# Mutating a minibinder against a GreA/GreB domain protein

The starting design was a helical minibinder of 93 residues, set against the transcription elongation factor GreA/GreB C-terminal domain-containing protein of Paenibacillus montanisoli.

Target sequence: MCFMISIEKIWEFTIIVSNINETTLHSTVLIGSRVKLRYEDDDSCESYTVVFPNEAQPELNRISFLSPIGRKLLLSKVMQSHELDIPLGVIKINIEGIQFGG

Starting design: NEEELSEKEKKRKELLEAEFDENEEIGKLYQQLRSINNRLLDIYQNGKKKKKKKKAKKILKEVEDLLDKVEKLKDEDLKEVVEKYKEFIKSLQ

Predicted structure:
């Protein structure tokens, strides 16, 4: 491979490096982060914005940091997995992405 | 409508919801946490500035002040959140 990293790969690498810096800056879930996660039971994906309790709108995927899932997500890292034990059973999730501004 | 939540959907709905009592006194503590959170994000976005350590030290002091107030109100849920922020900010040192 004679430096055949295509222009498209260089562009993606530049975007990834820029996103890595931003991801390093936002590698931790804070209040205001938008978190992309995957539910293990059916591999479905959801994105939630972690918000203050009086701003919660679960139907819009705006979840309080006091909710069971919000408590687990807060200060979590990308690629971290969680098991949530709630009265209705156990739910397993994987954090696949974190961004701020959502 | 006849759409009824499945067991899976009921479990997920429970994950997303929390009761929250509106309280003016607690609201002021949440504003302090919001200020702390905003300043942390500023450090992340501008973490190459030469005053990063000084900013983190000042934020840690603010978190400790907030924690004292939360403990006096005996709000254990908010206390847990503020303690997580304290530990996180300490790790930035």
């Amino acid at each position: 491979m004679c430096f055949m990293i295509s222009i498209e790969k260089i562009w993606e690498f530049t975007i990834i490096v820029s996103n890595i810096n931003e991801t390093t800056l936002h590698s931790t879930v804070l209040i205001g982060s938008r978190v992309k996660l995957r539910y293990e039971d059916d591999d479905s994906c959801e994105s939630y914005t972690v918000v203050f309790p009086n701003e919660a709108q679960p139907e819009l995927n705006r979840i309080s940091f006091l909710s069971p899932i919000g408590r687990k997500l807060l200060l979590s890292k990308v690629m971290q997995s969680h098991e949530l034990d709630i009265p209705l059973g156990v739910i397993k999730i994987n954090i696949e992405g974190i961004q701020f501004g959502g | 409508n006849e759409e009824e939540l499945s067991e899976k959907e009921k479990k997920r709905k429970e994950l997303l919801e929390a009761e929250f009592d509106e309280n003016e006194e607690i609201g002021k503590l949440y504003q302090q946490l919001r200020s702390i959170n905003n300043r942390l994000l500023d450090i992340y976005q501008n973490g190459k500035k030469k005053k990063k350590k000084k900013k983190a030290k000042k934020i840690l002091k603010e978190v400790e002040d907030l924690l004292d107030k939360v403990e006096k109100l005996k709000d254990e849920d908010l206390k847990e959140v503020v303690e997580k922020y304290k530990e996180f900010i300490k790790s930035l040192q």

Binder helix 1 lay against target Tyr39, Ile86 and Leu88, helix 2 covered target Ile31 and Phe52, and helix 4 ran past target Phe65, Arg71 and Leu75. All structures and binding outcomes here were computed, not measured.

Each candidate carried mutations in the binder and was compared with its parent, the best design so far.

## Candidate 1: asparagine in place of Lys8 and Glu17, tyrosine in place of Asn37

Lys8 had formed a salt bridge with target Asp42, Glu17 had touched target Pro58, and Asn37 had hydrogen-bonded to the backbone of target Ile31. With these mutations, the binder ended up binding far worse in the prediction. No reliable pose emerged, perhaps because tyrosine could not reproduce asparagine's short reach to the backbone.

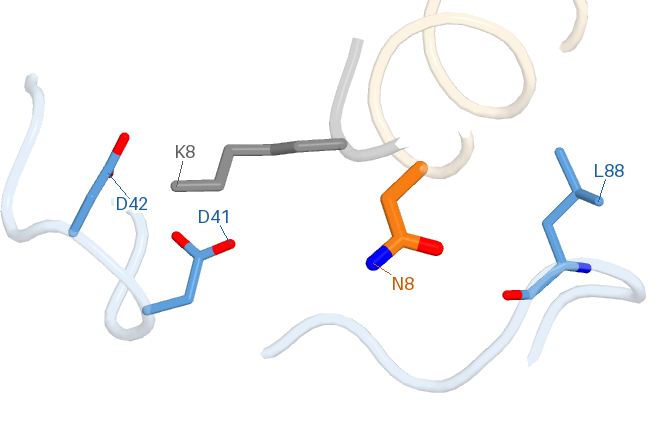
Asparagine (orange) in place of Lys8 (gray), overlaid on the parent's pose near target Asp41, Asp42 and Leu88 (blue). The close-ups each come from a single predicted structure, whose polar contacts are dashed; a bond that most other predictions lack is treated as absent in the text.

## Candidate 2: arginine in place of Glu14, tyrosine in place of Leu33, lysine in place of Phe88

Glu14 had rested against target Ile86 through Leu88, Leu33 against target Ile31, Phe52 and Phe65, and Phe88 against target Thr28, Leu30 and Leu75. In silico, the mutations sharply lowered affinity. The binder's placement became uncertain, and tyrosine may have crowded the hydrophobic site that leucine had filled.

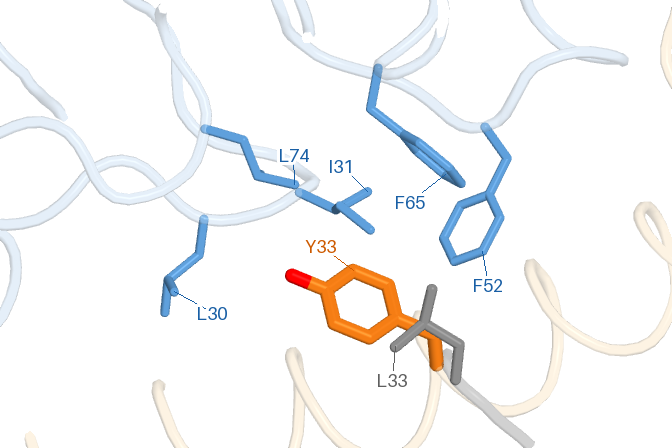
Tyrosine in place of Leu33, overlaid on the parent's pose near target Ile31, Phe52 and Phe65.

## Candidate 3: arginine in place of Lys8, tyrosine in place of Leu16, aspartate in place of Glu17

Lys8 had paired with target Asp42, Leu16 had touched target Tyr48 and Ile63, and Glu17 had met target Pro58. The predicted effect on binding was neutral. Arg8 kept the salt bridge, while Tyr16 hydrogen-bonded to target Tyr48 and took over the Pro58 contact, probably an even trade.

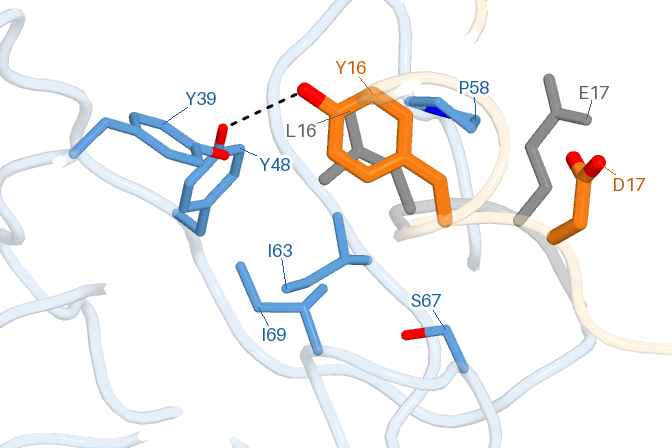
Tyrosine in place of Leu16 and aspartate in place of Glu17, near target Tyr48 and Pro58.

## Candidate 4: glutamate in place of Phe20, isoleucine in place of Val81

Phe20 had contacted target Pro53 and Leu66, and Val81 target Phe65 and Leu74. The modelled binder ended up binding about as well as before. In a shifted pose, Glu20 had no lasting partner, while Ile81 also reached target Leu66, possibly compensating.

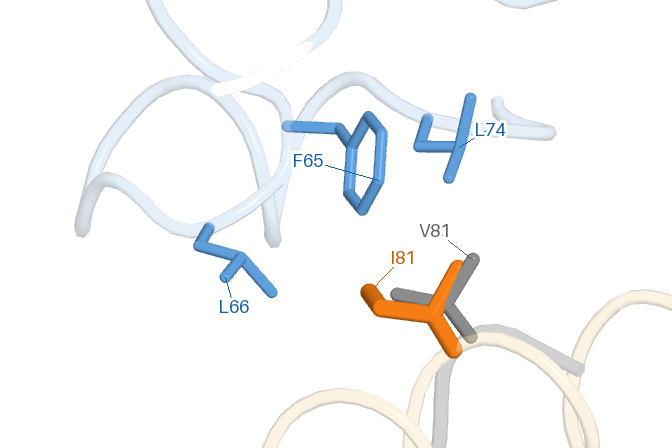
Isoleucine in place of Val81, near target Phe65, Leu66 and Leu74.

## Candidate 5: tyrosine in place of Leu15, glutamine in place of Leu16, asparagine in place of Phe20

Leu15 had nestled among target Tyr39, Ile69, Leu84, Ile86 and Ile91, with Leu16 against target Tyr48 and Phe20 against target Pro53. In silico, affinity hardly changed. The binder shifted and all three positions disengaged, suggesting that its other helices could hold the interface.

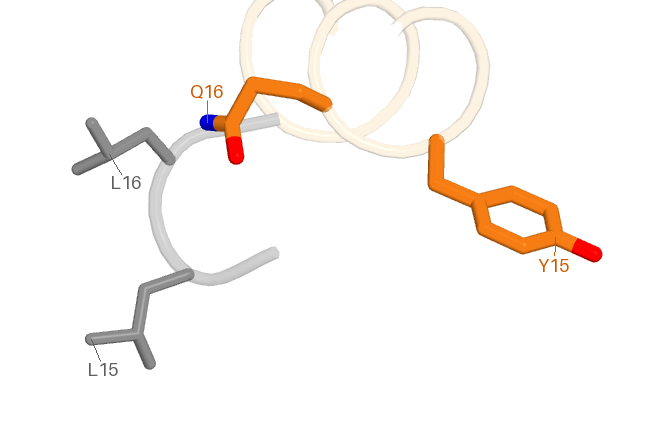
Tyrosine in place of Leu15 and glutamine in place of Leu16, with the parent overlaid on the new pose.

## Candidate 6: tryptophan in place of Leu15, valine in place of Leu33

Both leucines had occupied hydrophobic sites, Leu15 by target Ile86 and Leu33 by target Phe52. The predicted effect was strongly negative, leaving no dependable pose. Valine may have been too short for its site, or tryptophan too large.

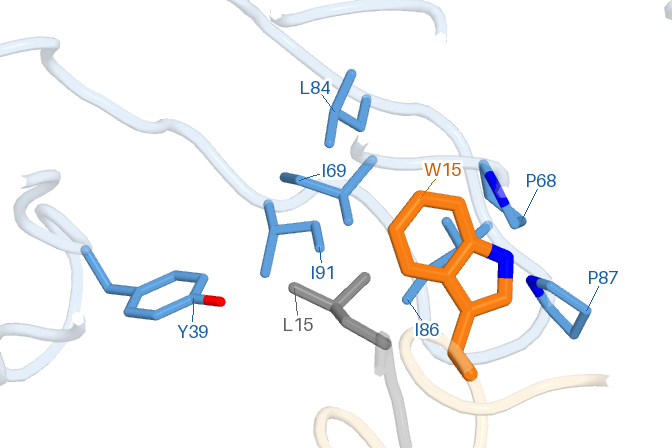
Tryptophan in place of Leu15, near target Tyr39, Ile69 and Ile86.

## Candidate 7: arginine in place of Glu7 and Lys69

Neither original residue had touched the target consistently. The binder ended up binding better in the prediction, and this candidate became the parent. Arg7 lay against target Leu88, while Arg69 stayed out of contact. The salt bridge to target Asp41 passed from binder Arg12 to Lys11, so a resettling of helix 1 may explain the gain.

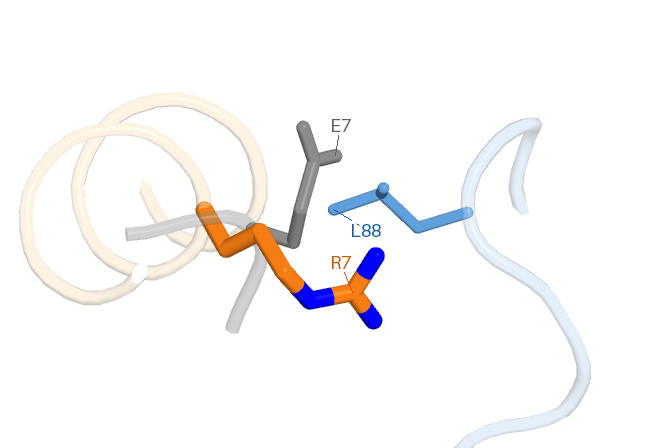
Arginine in place of Glu7, near target Leu88.

## Candidate 8: isoleucine in place of Glu14 and Leu15, histidine in place of Leu40

Glu14 and Leu15 had hydrogen-bonded to the target backbone at Leu88 and Ile69, respectively, while Leu40 had grazed target Leu25. In silico, affinity fell steeply, and no convincing pose remained. Two adjacent beta-branched residues may have strained helix 1.

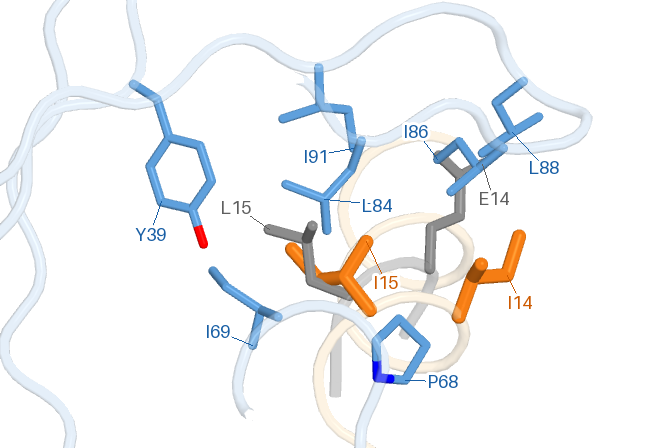
Isoleucine in place of Glu14 and Leu15, near target Ile69, Ile86 and Leu88.

## Candidate 9: valine in place of Arg7, tyrosine in place of Asn37, tryptophan in place of Leu41

Arg7 had touched target Leu88, Asn37 had bonded to target Ile31, and Leu41 had met target Leu30 and Phe100. The computed effect on binding was strongly negative. The binder could not be placed reliably, perhaps because two large rings crowded the face of helix 2.

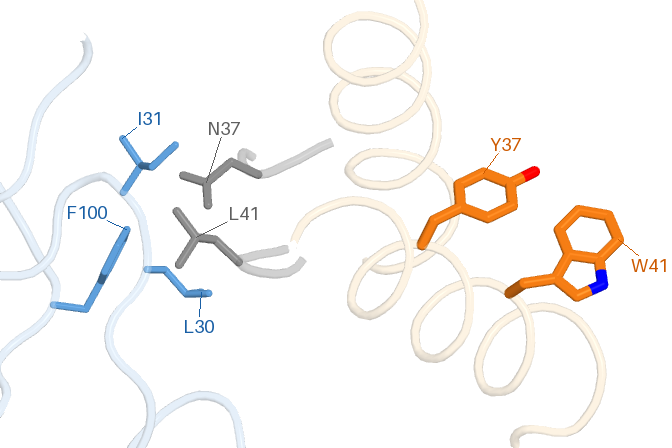
Tyrosine in place of Asn37 and tryptophan in place of Leu41, overlaid on the parent's pose near target Leu30, Ile31 and Phe100.

## Candidate 10: methionine in place of Leu16, tyrosine in place of Phe20, leucine in place of Tyr85

Leu16 had contacted target Tyr48 and Phe20 target Pro53, while Tyr85 had hydrogen-bonded to the backbone of target Ile31. The modelled binder ended up binding far worse, without a settled pose. Positions 16 and 20 had tolerated other changes, making the loss of Tyr85 the likelier cause.

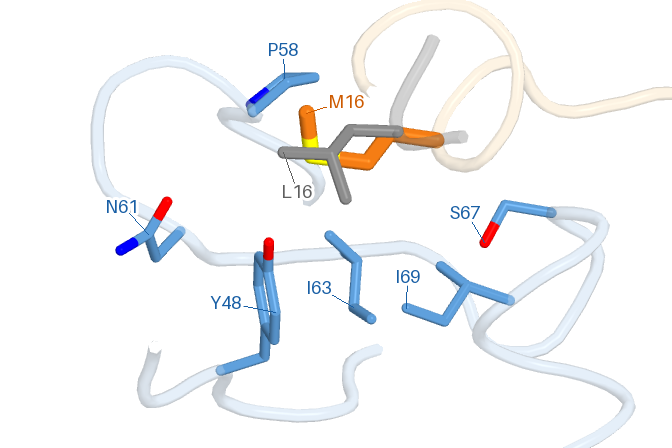
Methionine in place of Leu16, near target Tyr48 and Ile63.

## Candidate 11: valine in place of Arg34, tyrosine in place of Leu41

Arg34 had lain against target Phe52 and paired with target Glu55, while Leu41 had touched target Leu30 and Phe100. In silico, affinity dropped sharply. No trustworthy pose remained, so the lost charge pair and the added bulk were both only possible causes.

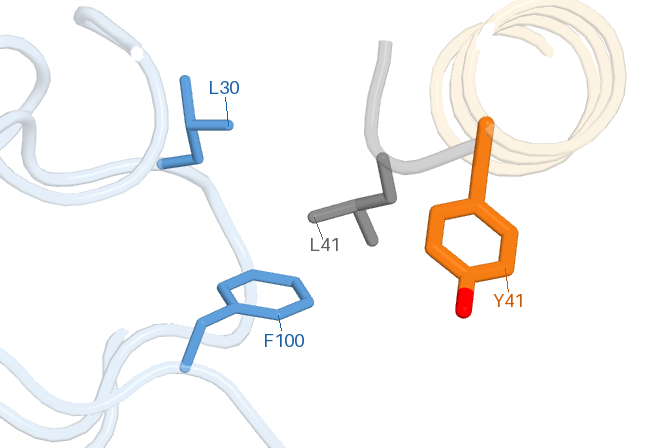
Tyrosine in place of Leu41, overlaid on the parent's pose near target Leu30 and Phe100.

## Candidate 12: isoleucine in place of Tyr30, serine in place of Asp42

Tyr30 had covered target Phe52, Pro53 and Phe65, whereas binder Asp42 had no regular partner. The predicted effect was neutral. Ile30 retained only target Phe52, which may have been hydrophobic contact enough.

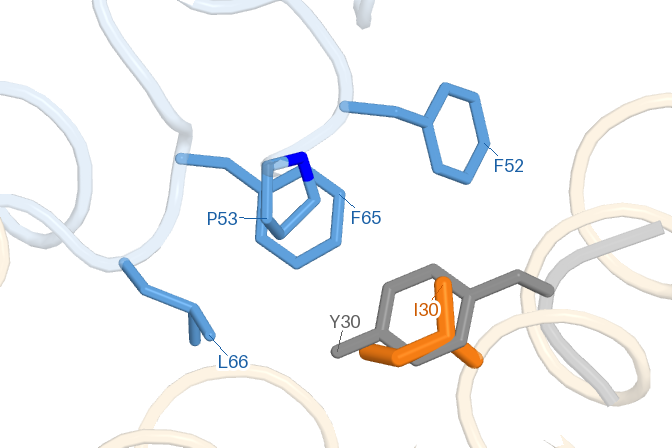
Isoleucine in place of Tyr30, near target Phe52, Pro53 and Phe65.

## Candidate 13: phenylalanine in place of Leu15, tyrosine in place of Leu41, tryptophan in place of Asp77

Leu15 had touched target Tyr39 and Ile86, Leu41 had met target Leu30 and Phe100, and Asp77 had paired with target Arg71. The binder ended up binding worse in the prediction. All three rings reached additional target residues, but the Arg71 salt bridge vanished and binder Tyr30 left target Phe52. Local gains may have come at the expense of overall fit.

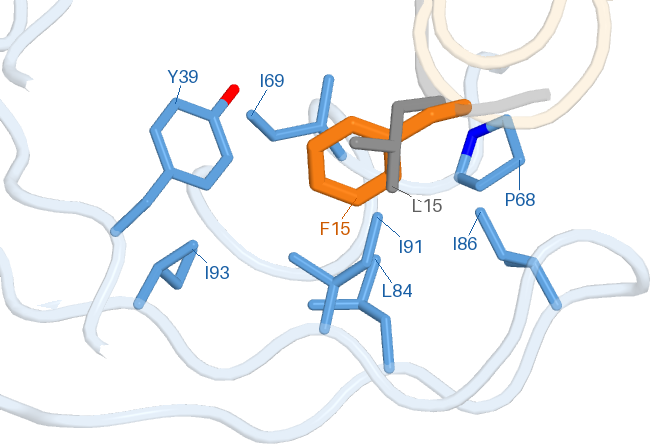
Phenylalanine in place of Leu15, near target Tyr39, Leu84 and Ile91.

## Candidate 14: lysine in place of Arg7, phenylalanine in place of Leu16, isoleucine in place of Leu41

Arg7 had contacted target Leu88, Leu16 target Tyr48 and Ile63, and Leu41 target Leu30 and Phe100. In silico, affinity stayed about level. Phe16 added target Pro58 and Ile69, perhaps offsetting the contacts with target Leu88 and Leu30 that the other two positions lost.

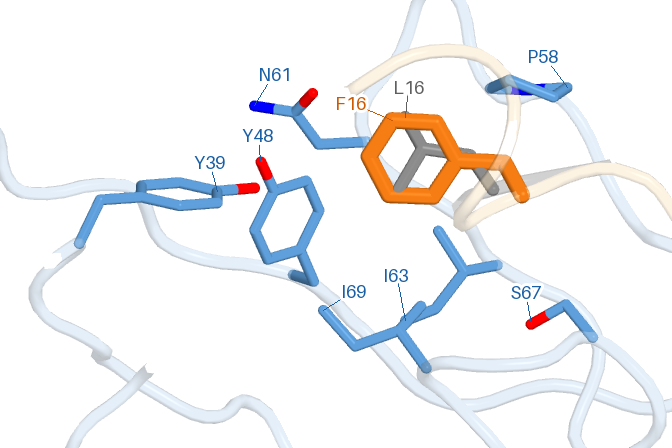
Phenylalanine in place of Leu16, near target Tyr48, Pro58 and Ile69.

## Candidate 15: aspartate in place of Glu14, glutamine in place of Asp77, glutamate in place of Phe88

Glu14 had lain along target Ile86 through Leu88, Asp77 had paired with target Arg71, and Phe88 had touched target Leu25, Thr28, Leu30 and Leu75. The predicted effect was positive, and this candidate became the parent. Asp14 and Gln77 made less contact, but Glu88 kept target Leu75 and formed a salt bridge with target Lys77. That charge pair plausibly helped, as did new contacts along helix 2.

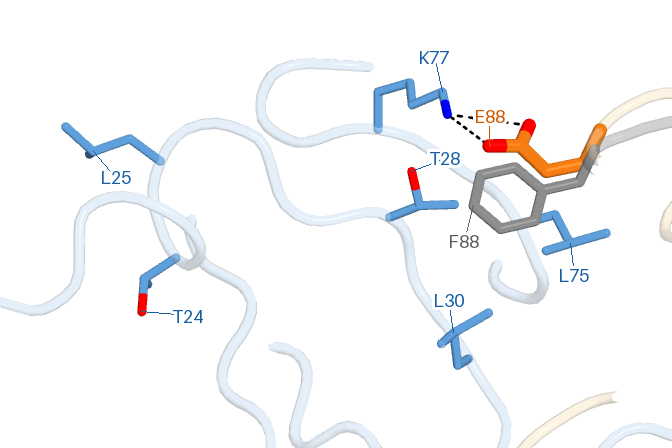
Glutamate in place of Phe88, near target Leu75 and Lys77.

## Candidate 16: glutamine in place of Lys10, phenylalanine in place of Glu88

Lys10 had rested on target Leu88, and binder Glu88 had paired with target Lys77. The modelled binder ended up binding worse. Gln10 kept its contact, while Phe88 regained its former neighbours at the cost of the salt bridge. This supported a role for glutamate without isolating it.

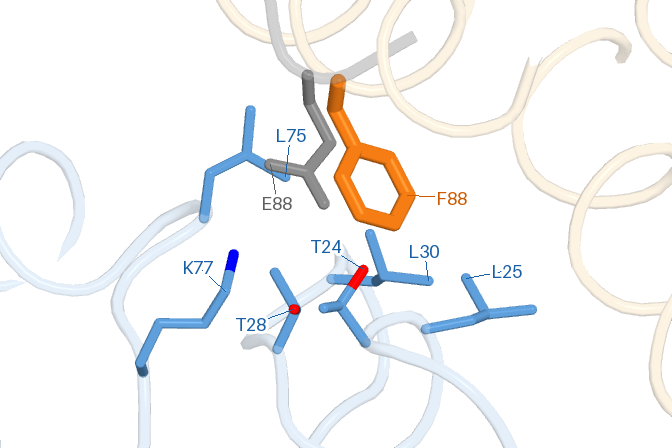
Phenylalanine in place of Glu88, near target Leu30, Leu75 and Lys77.

## Candidate 17: phenylalanine in place of Tyr30, glutamine in place of Asn37, tyrosine in place of Gln77

Tyr30 had covered target Phe52, Asn37 had bonded to target Ile31, and Gln77 had brushed target Leu66 and Arg71. In silico, affinity fell greatly, and the pose became uncertain. Even the slightly longer amide of glutamine may have missed the backbone hydrogen bond.

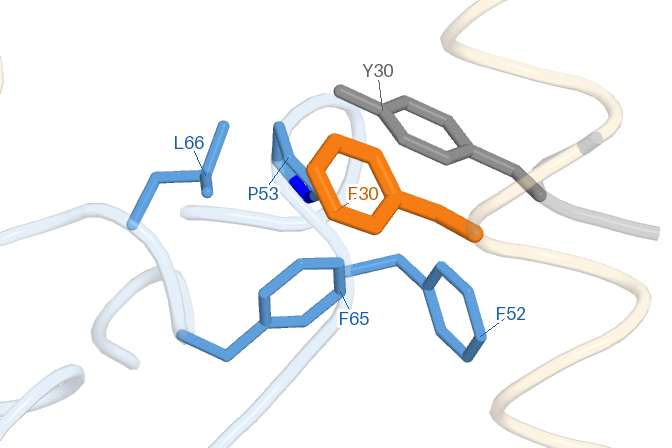
Phenylalanine in place of Tyr30, overlaid on the parent's pose near target Phe52 and Phe65.

## Candidate 18: phenylalanine in place of Leu15, tryptophan in place of Tyr30

Leu15 had shared a backbone hydrogen bond with target Ile69, and Tyr30 had touched target Phe52, Pro53 and Phe65. The predicted effect was strongly negative. Both rings found hydrophobic partners, but the binder moved and that bond disappeared, as did those from binder Arg12 to target Pro58 and Asn61. The combined bulk may have displaced it.

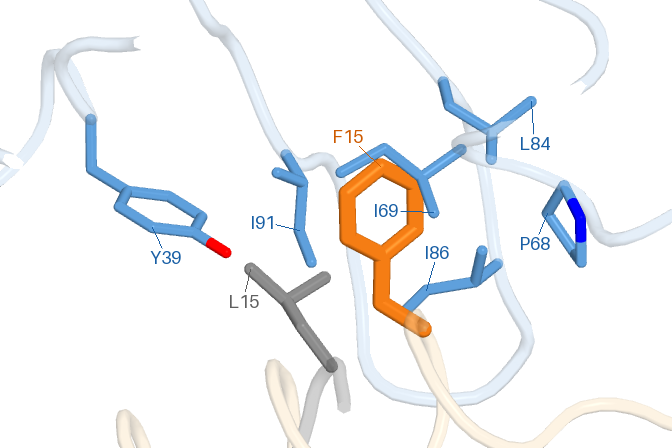
Phenylalanine in place of Leu15, near target Pro68, Ile69 and Ile86.

## The final design

Candidate 15 was the best overall and was predicted to bind better than the start. It carried Arg7 and Arg69 from candidate 7, together with Asp14, Gln77 and Glu88.

Final sequence: NEEELSRKEKKRKDLLEAEFDENEEIGKLYQQLRSINNRLLDIYQNGKKKKKKKKAKKILKEVEDLLDRVEKLKDEQLKEVVEKYKEEIKSLQ

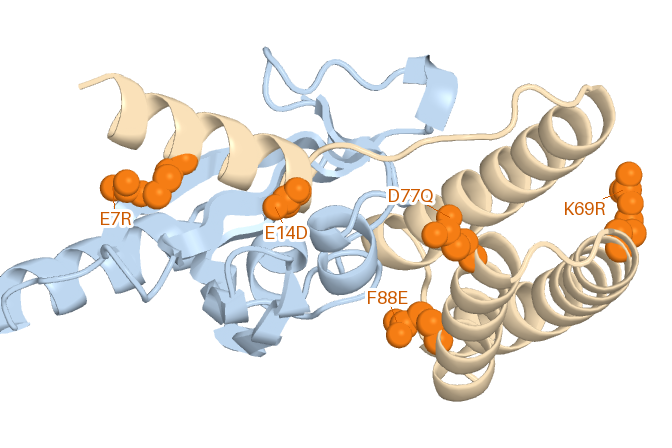
The final complex, with the target pale blue, the binder pale orange and the mutated side chains as orange spheres.

## What this target wants from a binder

Mutations always came in groups, so preferences at single positions remained inferences. On binder helix 2, the predictions favored a medium hydrophobic side chain, Leu33, against target Ile31, Phe52 and Phe65, and a short amide, Asn37, at the backbone of target Ile31. On helix 4, they favored keeping the aromatic Tyr85 beside target Leu74.

Around this core, they favored complementary charges, with binder Arg34 facing target Glu55 and binder Glu88 facing target Lys77, along with a long arginine at position 7 reaching target Leu88. Binder positions 16 and 20 were more forgiving, and isoleucine was tolerated at 30, 41 and 81.

The predictions disfavored every candidate that replaced binder Leu33 or Asn37, put an aromatic ring at position 41, or introduced tryptophan. They favored close fit and well-placed polar groups over added bulk.